Substitutions in an antibody Fv against a clostridial ubiquitin-like domain-containing protein

The site on this ubiquitin-like domain-containing protein from Clostridia mixes hydrophobic side chains with glutamates across strands, helices and loops. A binder must cover the nonpolar surface while accommodating charged groups that are costly to remove from water. Nothing here is assayed; all structures and effects on binding are model predictions.

Target: MDQDKVIITVNFIKRNISHDLEVPLDISANELCFALFELYLPSTEESFEHYYLRTERPIALLKGDSTLREFGIRNGSIINITR

Starting Fv: VH: QVQLVQSGAEVKKPGSSVKVSCKASGYTFTSSGISWVRQAPGQGLEYLGYIEASFNITMYNEKFKGRVTITADKSTSTAYMELSSLRSEDTAVYYCARELGPQKDDDDVDVWGQGTMVTVSS VL: DVVMTQSPLSLPVTLGQPASISCRSSQSLVLGIDKGFLNWFQQRPGQSPRRLIYKVSNRDSGVPDRFSGSGSGTDFTLKISRVEAEDVGVYYCMQSLQRPHTFGQGTKLEIK

The predicted pose of the binder on its target:
């Protein structure tokens, strides 16, 4: 199984932190959200199921079982997190 | 008994590549990530990068300028680190380590492999 | 990247006496309600690093209670209340607030 991956930038707006990640296109929006909670969002009461990922290139709110490919995520896409 | 077992020592020439393996046992491989850290002889520790094993999300230390590639094979519970365009200053012991996320009670790098010596000589 | 600075880099200690190692970060390691993403590792001669302390002050399983960690914000300390022969090695602090994780230069503890 080929694994198409792209490099995205994740911005944590309130923390003024920016990280580049290499992500597979065939994971879902919810899977990415869960992974970002695991990687960066400690000690939170908020469920990842209620969290939206705000993107650029394209402009979107990522949630649900659709894949990153289906949302049009590509190299240079930006994820903005208001936490 | 969480255990990370790495592949054996390598001697390489400048300009070549090396691929080090890290086989995990004693825990669910996809429940955490694997980080890679190196230590040049007599020197300190340097973080190379990280892979989240469930979804294959990777992050690299920019200091290596794309020379590092980290992958994981869930079916064998094995992570790999490949370093290309080797230079003499890449001579070091390369470690893999289990890295728990901040959602865990005892987050961070907790268990280390035994290390793999990579010697780059002309 | 977060710069981690340890002092001293060399620490000769008499058996049975206390030892103290300082670690300073270039920015605060506090996030939310957590006390800090600062960790301490021990590397005995010829061995892989071993985690001693995580989140500033929590001893890892199997770590003797003579090891303790403290500090806040940007300044952190590892203390060994009574140094034993088996404590010889190099000690590293590491920040885990953000990736890449970064380490202090290391403190070599020797028995004198």
């Amino acid at each position: 199984m080929d694994q198409d991956k792209v490099i995205i930038t994740v911005n944590f707006i309130k923390r003024n932190i920016s990280h580049d990640l290499e992500v597979p296109l065939d994971i879902s929006a919810n899977e990415l959200c869960f992974a970002l909670f695991e990687l960066y969002l400690p000690s939170t009461e908020e469920s990842f199921e209620h969290y939206y990922l705000r993107t650029e290139r394209p402009i979107a709110l990522l949630k649900g079982d659709s894949t990153l490919r289906e949302f049009g995520i590509r190299n240079g896409s930006i994820i903005n997190i208001t936490r | 008994q969480v255990q990370l077992v790495q592949s054996g020592a390598e001697v390489k020439k400048p300009g070549s590549s090396v691929k080090v393996s890290c086989k995990a046992s004693g825990y669910t491989f996809t429940s955490s990530g694997i980080s890679w850290v190196r230590q040049a002889p007599g020197q300190g520790l340097e973080y190379l990068g990280y892979i989240e094993a469930s979804f294959n999300i990777t992050m690299y230390n920019e200091k290596f300028k794309g020379r590092v590639t980290i992958t994981a094979d869930k079916s064998t519970s094995t992570a790999y680190m490949e370093l290309s365009s080797l230079r003499s200053e890449d001579t070091a012991v390369y470690y893999c380590a289990r890295e728990l996320g901040p959602q865990k009670d005892d987050d961070d790098v907790d268990v280390w492999g035994q290390g793999t010596m990579v010697t780059v000589s002309s | 990247d977060v710069v981690m600075t340890q002092s001293p880099l060399s620490l000769p200690v008499t058996l049975g006496q206390p030892a103290s190692i300082s670690c300073r970060s270039s920015q605060s390691l506090v996030l939310g309600i957590d006390k800090g993403f600062l960790n301490w590792f021990q590397q005995r001669p010829g061995q892989s690093p071993r985690r001693l302390i995580y989140k500033v002050s929590n001893r890892d399983s199997g770590v003797p209670d003579r090891f303790s960690g403290s500090g806040s914000g940007t300044d952190f300390t590892l203390k060994i209340s009574r140094v034993e022969a088996e404590d010889v090695g190099v000690y590293y602090c590491m920040q885990s607030l953000q990736r890449p994780h970064t380490f202090g230069q290391g403190t070599k503890l020797e028995i004198k």

Binder residues carry H: or L: for the heavy or light chain, numbered sequentially along each, and target residues have no prefix. Initially, CDR-H2 lies against the L21 to V23 strand and a neighboring helix, while CDR-H3 meets E38 to P42. Each step modifies the incumbent, the best design so far, and only improvements carry forward.

Step 1 combines I to Y at position H:57, P to L at H:102 and Q to L at H:103, and is predicted to compromise affinity severely. In the incumbent, H:I57 rests on L21 and V23, H:P102 meets L39, Y40 and P42, and H:Q103 hydrogen-bonds to the L41 backbone. The variant has no reliable pose, and no single substitution can be blamed.

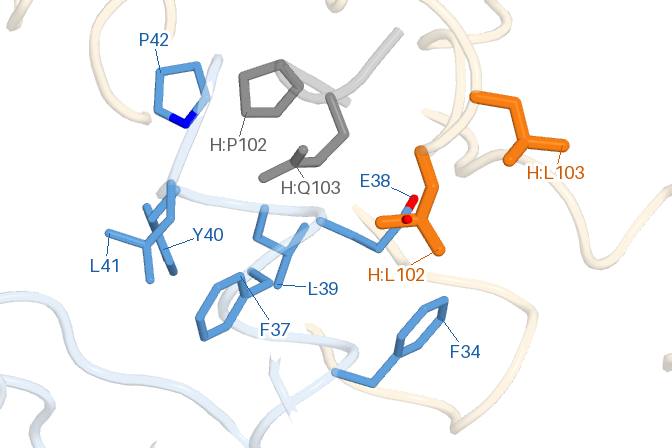
Leucines at H:102 and H:103 overlaid on the incumbent pose near E38 to P42, with old side chains gray, new ones orange and target residues blue. In every panel, a dashed line is a polar contact in that particular model; a bond that most other predictions lack is treated as absent in the text.

Step 2, Q to M at position H:103, seems to hurt modelled binding. Methionine is similar in length but lacks the amide that bonds to the L41 backbone, which may explain why the variant cannot be placed confidently.

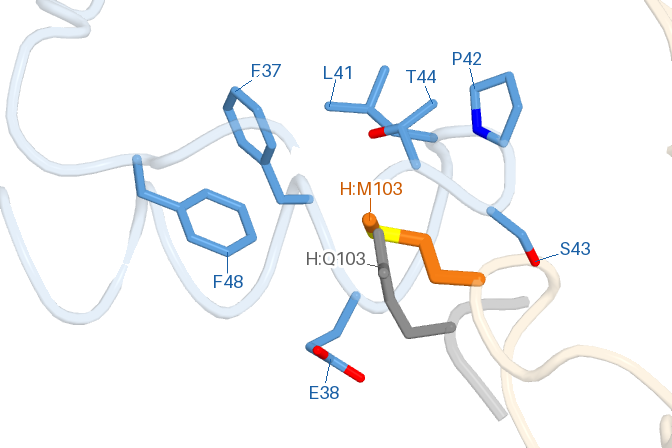
Q to M at H:103, near E38, L41 and P42.

Step 3, T to A at position H:58, is a predicted gain for binding. Alanine keeps the backbone-to-backbone hydrogen bond with E22 and gives up the hydroxyl's bond to that residue. H:Y60 now lies against E22, while H:N56 loses its bond to K5. The main chain appears to supply the useful contact here, and H:A58 carries forward.

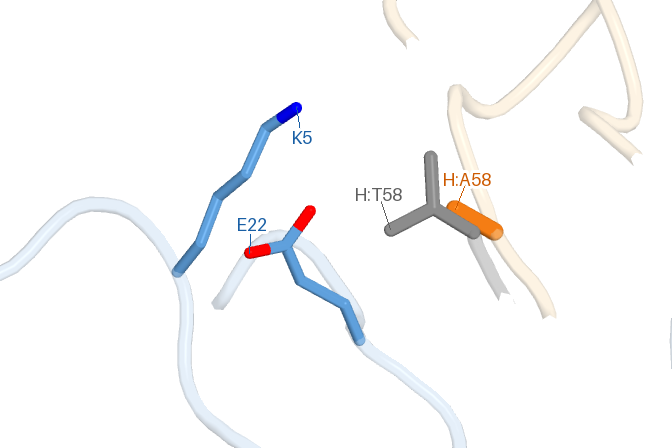
T to A at H:58, with K5 and E22.

Step 4, Q to L at position H:103, is expected to bind far worse than the incumbent. Glutamine touches E38 and bonds to the L41 backbone, whereas leucine cannot form that bond and yields no dependable pose. The loop probably needs a polar partner.

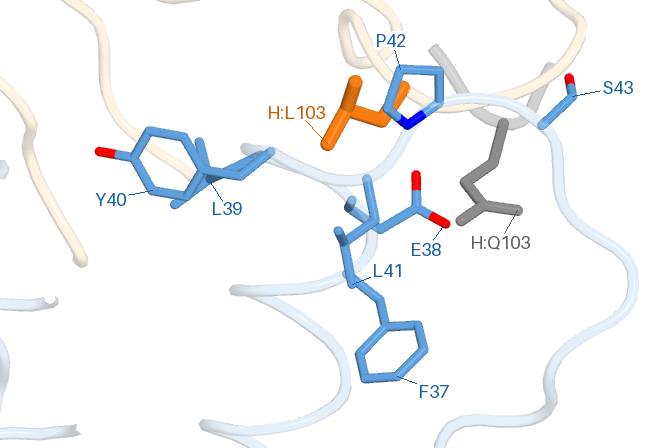
Q to L at H:103, overlaid on the incumbent pose near E38 and L41.

Step 5 pairs F to W at position L:37 with R to I at L:99 and is predicted to leave affinity about unchanged. Tryptophan loses a marginal contact with P42, and isoleucine trades a hydrogen bond to the L39 backbone for a glancing contact with H19. The pose shifts, with H:Q103 losing its L41 bond and H:K104 gaining one to the E38 backbone, perhaps in compensation. Neither substitution is kept.

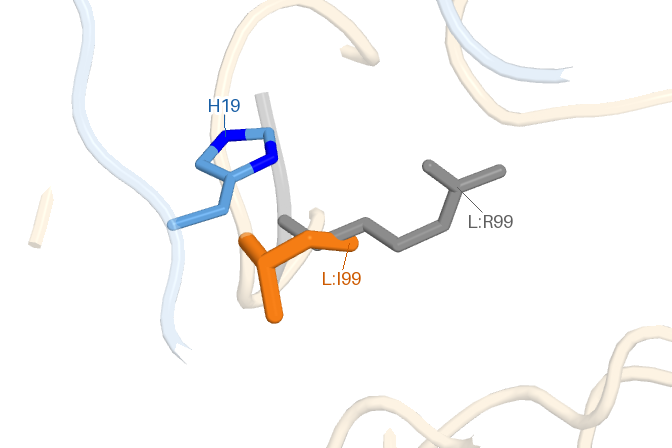
R to I at L:99 near H19, with the incumbent overlaid on the new pose.

Step 6, F to T at position H:55, A to P at H:58 and L to D at L:97, appears to hurt computed binding badly. Threonine removes a ring covering I27, E31, F34 and A35, and proline may disturb backbone pairing with E22. H:55 and H:58 are likelier causes than L:97, which has no stable target contact, but the variant's placement is uncertain.

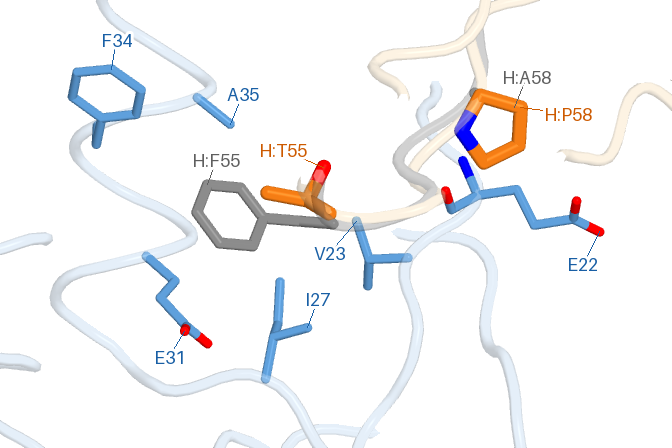
F to T at H:55 and A to P at H:58, overlaid on the incumbent pose near E22, I27 and F34.

Step 7, F to Y at position H:55, Q to L at H:103 and K to F at H:104, is a large predicted loss. The substitutions add a hydroxyl to the ring against the helix and remove a lysine that grazes E38 and S43. No credible pose emerges, but H:L103 is damaging alone, so little follows about the other two.

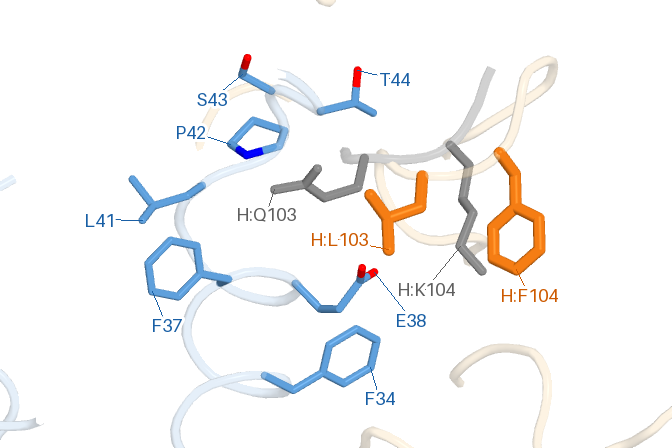
Q to L at H:103 and K to F at H:104, near E38 and S43.

Step 8, I to V at position H:57, Q to K at H:103 and R to I at L:99, is modelled to bind much worse than the incumbent. Valine shortens a side chain touching L21, V23 and I27, and the other substitutions replace the groups bonded to the L41 and L39 backbones. The pose is unresolved and the effects are inseparable.

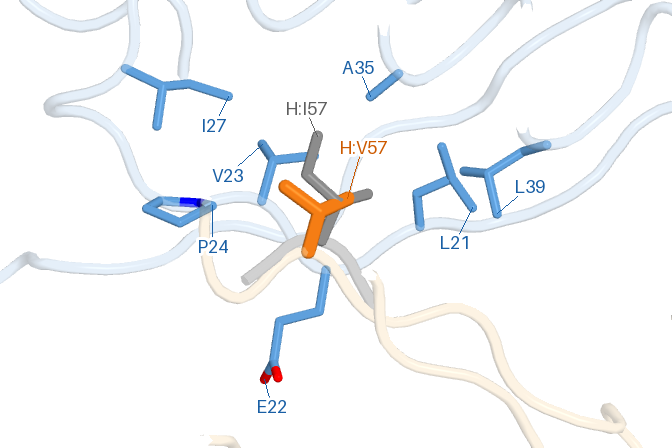
I to V at H:57, overlaid on the incumbent pose near L21, V23 and I27.

Step 9, I to Y at position H:57 alone, sharply compromises predicted affinity. Isoleucine fits against L21, V23 and I27, while tyrosine gives no trustworthy pose. Its ring and hydroxyl are plausibly too bulky or polar for this aliphatic patch.

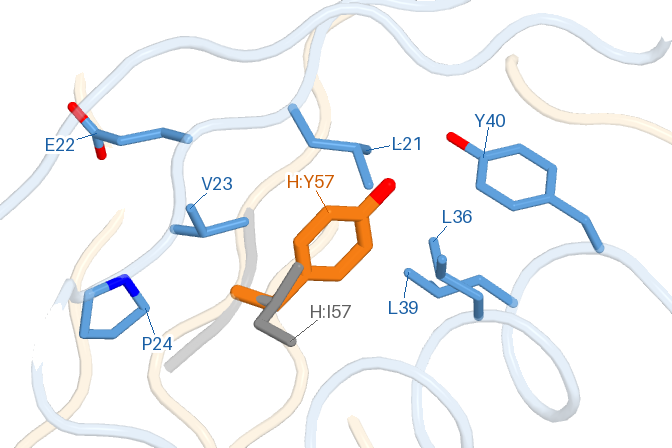
I to Y at H:57, overlaid on the incumbent pose near L21, V23 and L39.

Step 10, Q to F at position H:103, seems to weaken modelled binding. The ring lies against E38 and S43, but the L41 hydrogen bond disappears, as does the contact of H:P102 with L41. Nonpolar contact apparently cannot replace that bond.

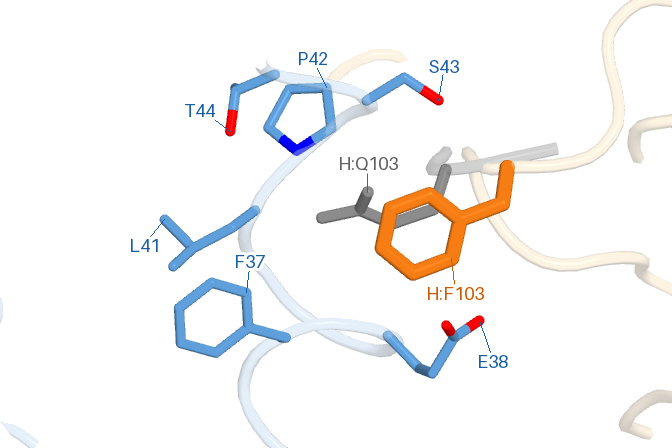
Q to F at H:103, near E38, L41 and S43.

Step 11, I to Y at position H:57, M to N at H:59 and Q to L at H:103, is a heavy computed loss for binding. Asparagine replaces a methionine resting on L21, and the complex is poorly defined. The other two substitutions are each harmful alone, which obscures its effect.

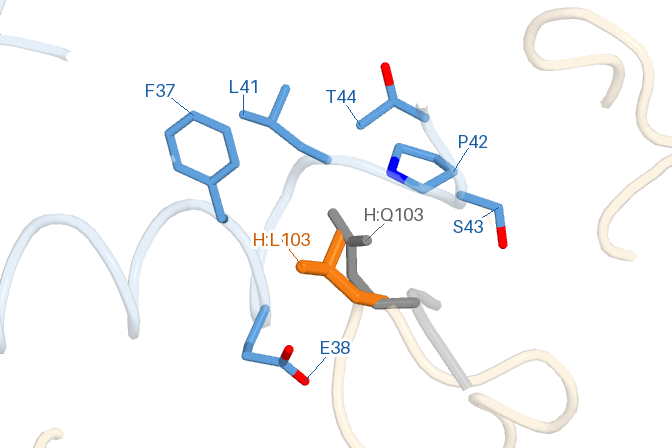
Q to L at H:103, overlaid on the incumbent pose near E38, L41 and P42.

Step 12, L to I at position L:31, D to P at L:34 and L to V at L:97, is expected to bind worse than the incumbent. L:L31 contacts P42, whereas isoleucine only brushes R15. The other positions have no lasting target contact before or after, so the lost packing or an altered loop shape may be responsible.

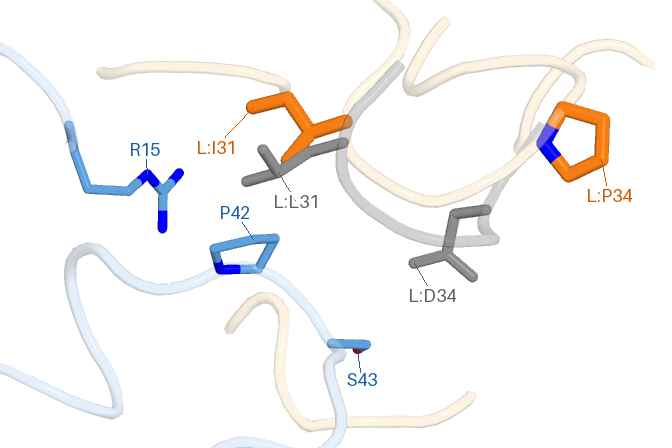
L to I at L:31 and D to P at L:34, with R15, P42 and S43.

Step 13, D to Y at position L:34, lowers predicted affinity. Aspartate makes no consistent target contact and tyrosine merely grazes S43, so the contacts do not explain the decline.

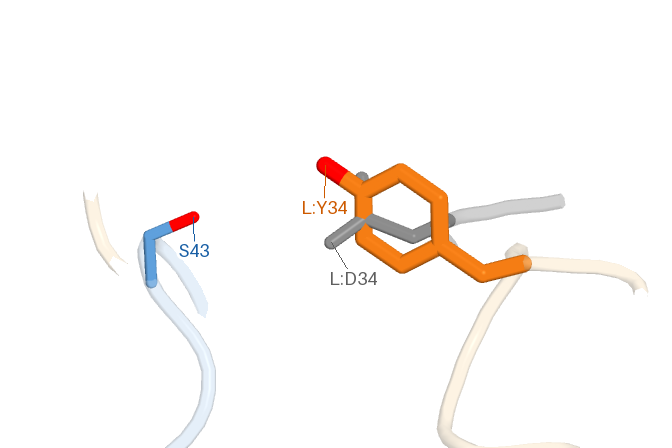
D to Y at L:34, with S43.

Step 14, F to I at position H:55 and K to Q at L:55, appears to damage modelled binding greatly. H:F55 spans I27, E31, F34 and A35, while L:K55 has no regular partner on the target. The variant cannot be placed reliably, and loss of the broad aromatic face is the likelier cause, though it is not isolated.

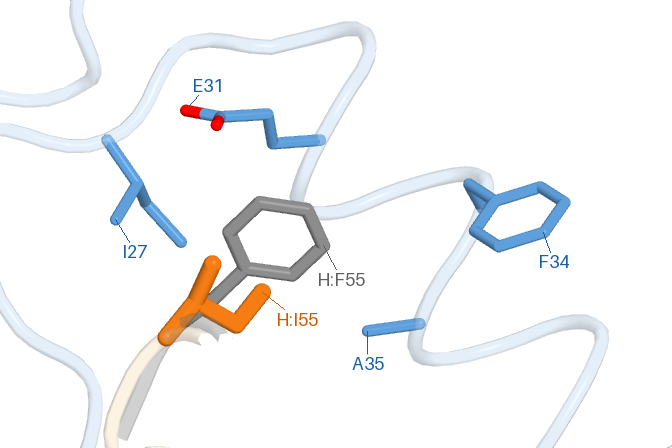
F to I at H:55, with I27, E31, F34 and A35.

Step 15, A to Y at position H:58, P to V at H:102 and L to F at L:31, is a large predicted loss. Rings replace smaller residues beside E22 and P42, and valine replaces a proline that touches L41 and bonds to S43 through its backbone. Crowding is possible, but without a settled pose the cause remains open.

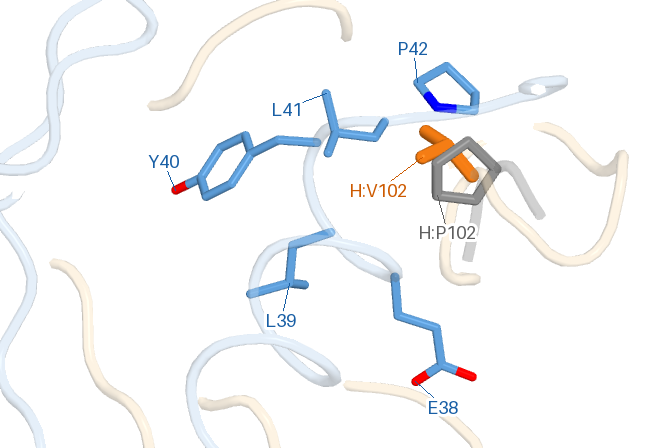
P to V at H:102, with E38 to P42.

Step 16, P to R at position H:102 and I to D at L:33, is expected to bind better than the incumbent. Arginine keeps the L41 contact and adds Y40, though the bonds to S43 are lost. Neither residue at L:33 steadily contacts the target. Packing by the long arginine side chain may help, but the effects are not separated, and both substitutions carry forward.

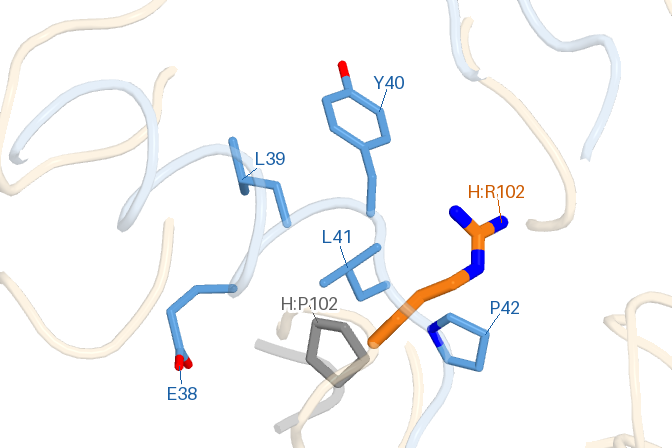
P to R at H:102, with E38 to P42.

Step 17, G to L at position H:101, Q to R at H:103 and L to W at L:31, strongly boosts predicted affinity. Leucine rests on E38, which glycine scarcely reaches, and tryptophan turns a faint R15 contact into packing against R15 and P42. H:Q103 touches F37 and E38 and bonds to the L41 and P42 backbones. H:R103 instead forms a salt bridge with E38, pairs its backbone with those of E38 and L41, and bonds to the E45 backbone. Its cationic, hydrogen-bonding tip plausibly suits this acidic region, although the gain belongs to the set. H:I57 loses contact with I27, and all three substitutions are kept.

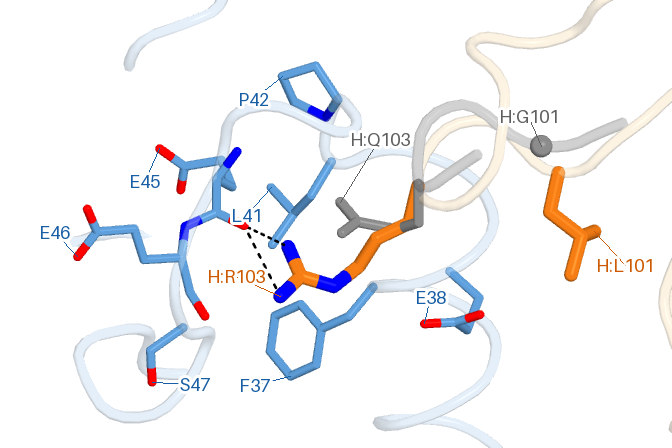
Q to R at H:103 and G to L at H:101, near E38, L41 and E45.

The step 17 design is the best overall and is predicted to bind far better than the start, with a confidently modelled interface. It carries H:A58, H:L101, H:R102, H:R103, L:W31 and L:D33.

Final Fv: VH: QVQLVQSGAEVKKPGSSVKVSCKASGYTFTSSGISWVRQAPGQGLEYLGYIEASFNIAMYNEKFKGRVTITADKSTSTAYMELSSLRSEDTAVYYCARELLRRKDDDDVDVWGQGTMVTVSS VL: DVVMTQSPLSLPVTLGQPASISCRSSQSLVWGDDKGFLNWFQQRPGQSPRRLIYKVSNRDSGVPDRFSGSGSGTDFTLKISRVEAEDVGVYYCMQSLQRPHTFGQGTKLEIK

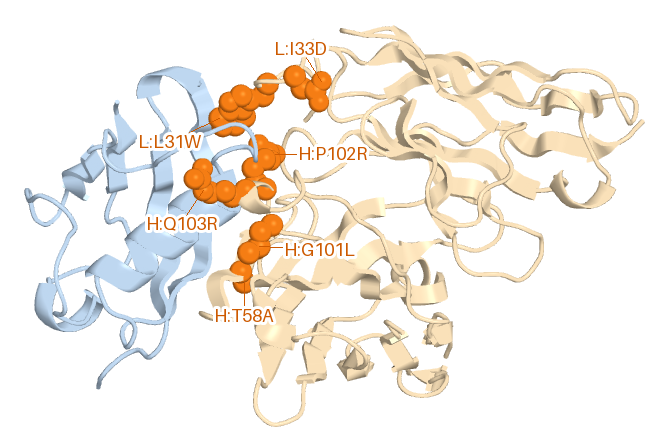
The final complex, with the target pale blue, the binder pale orange and side chains that differ from the start as orange spheres.

The predictions favor a hydrophobic CDR-H2 face, with phenylalanine at H:55 against the helix, isoleucine at H:57 on L21 and V23, and alanine at H:58, whose backbone pairs with E22. H:Y50 and H:M59 add packing on L39. In CDR-H3 they favor leucine at H:101 against E38, arginine at H:102 along L39 to P42, and a long hydrogen-bond donor at H:103, together with tryptophan at L:31 against R15 and P42. Support for these CDR-H3 and light-chain substitutions, including arginine at H:103, comes only from combinations.

The predictions most clearly disfavor nonpolar side chains at H:103 and tyrosine at H:57 or L:34. Replacing H:F55 also looks risky, although every such variant carries other substitutions.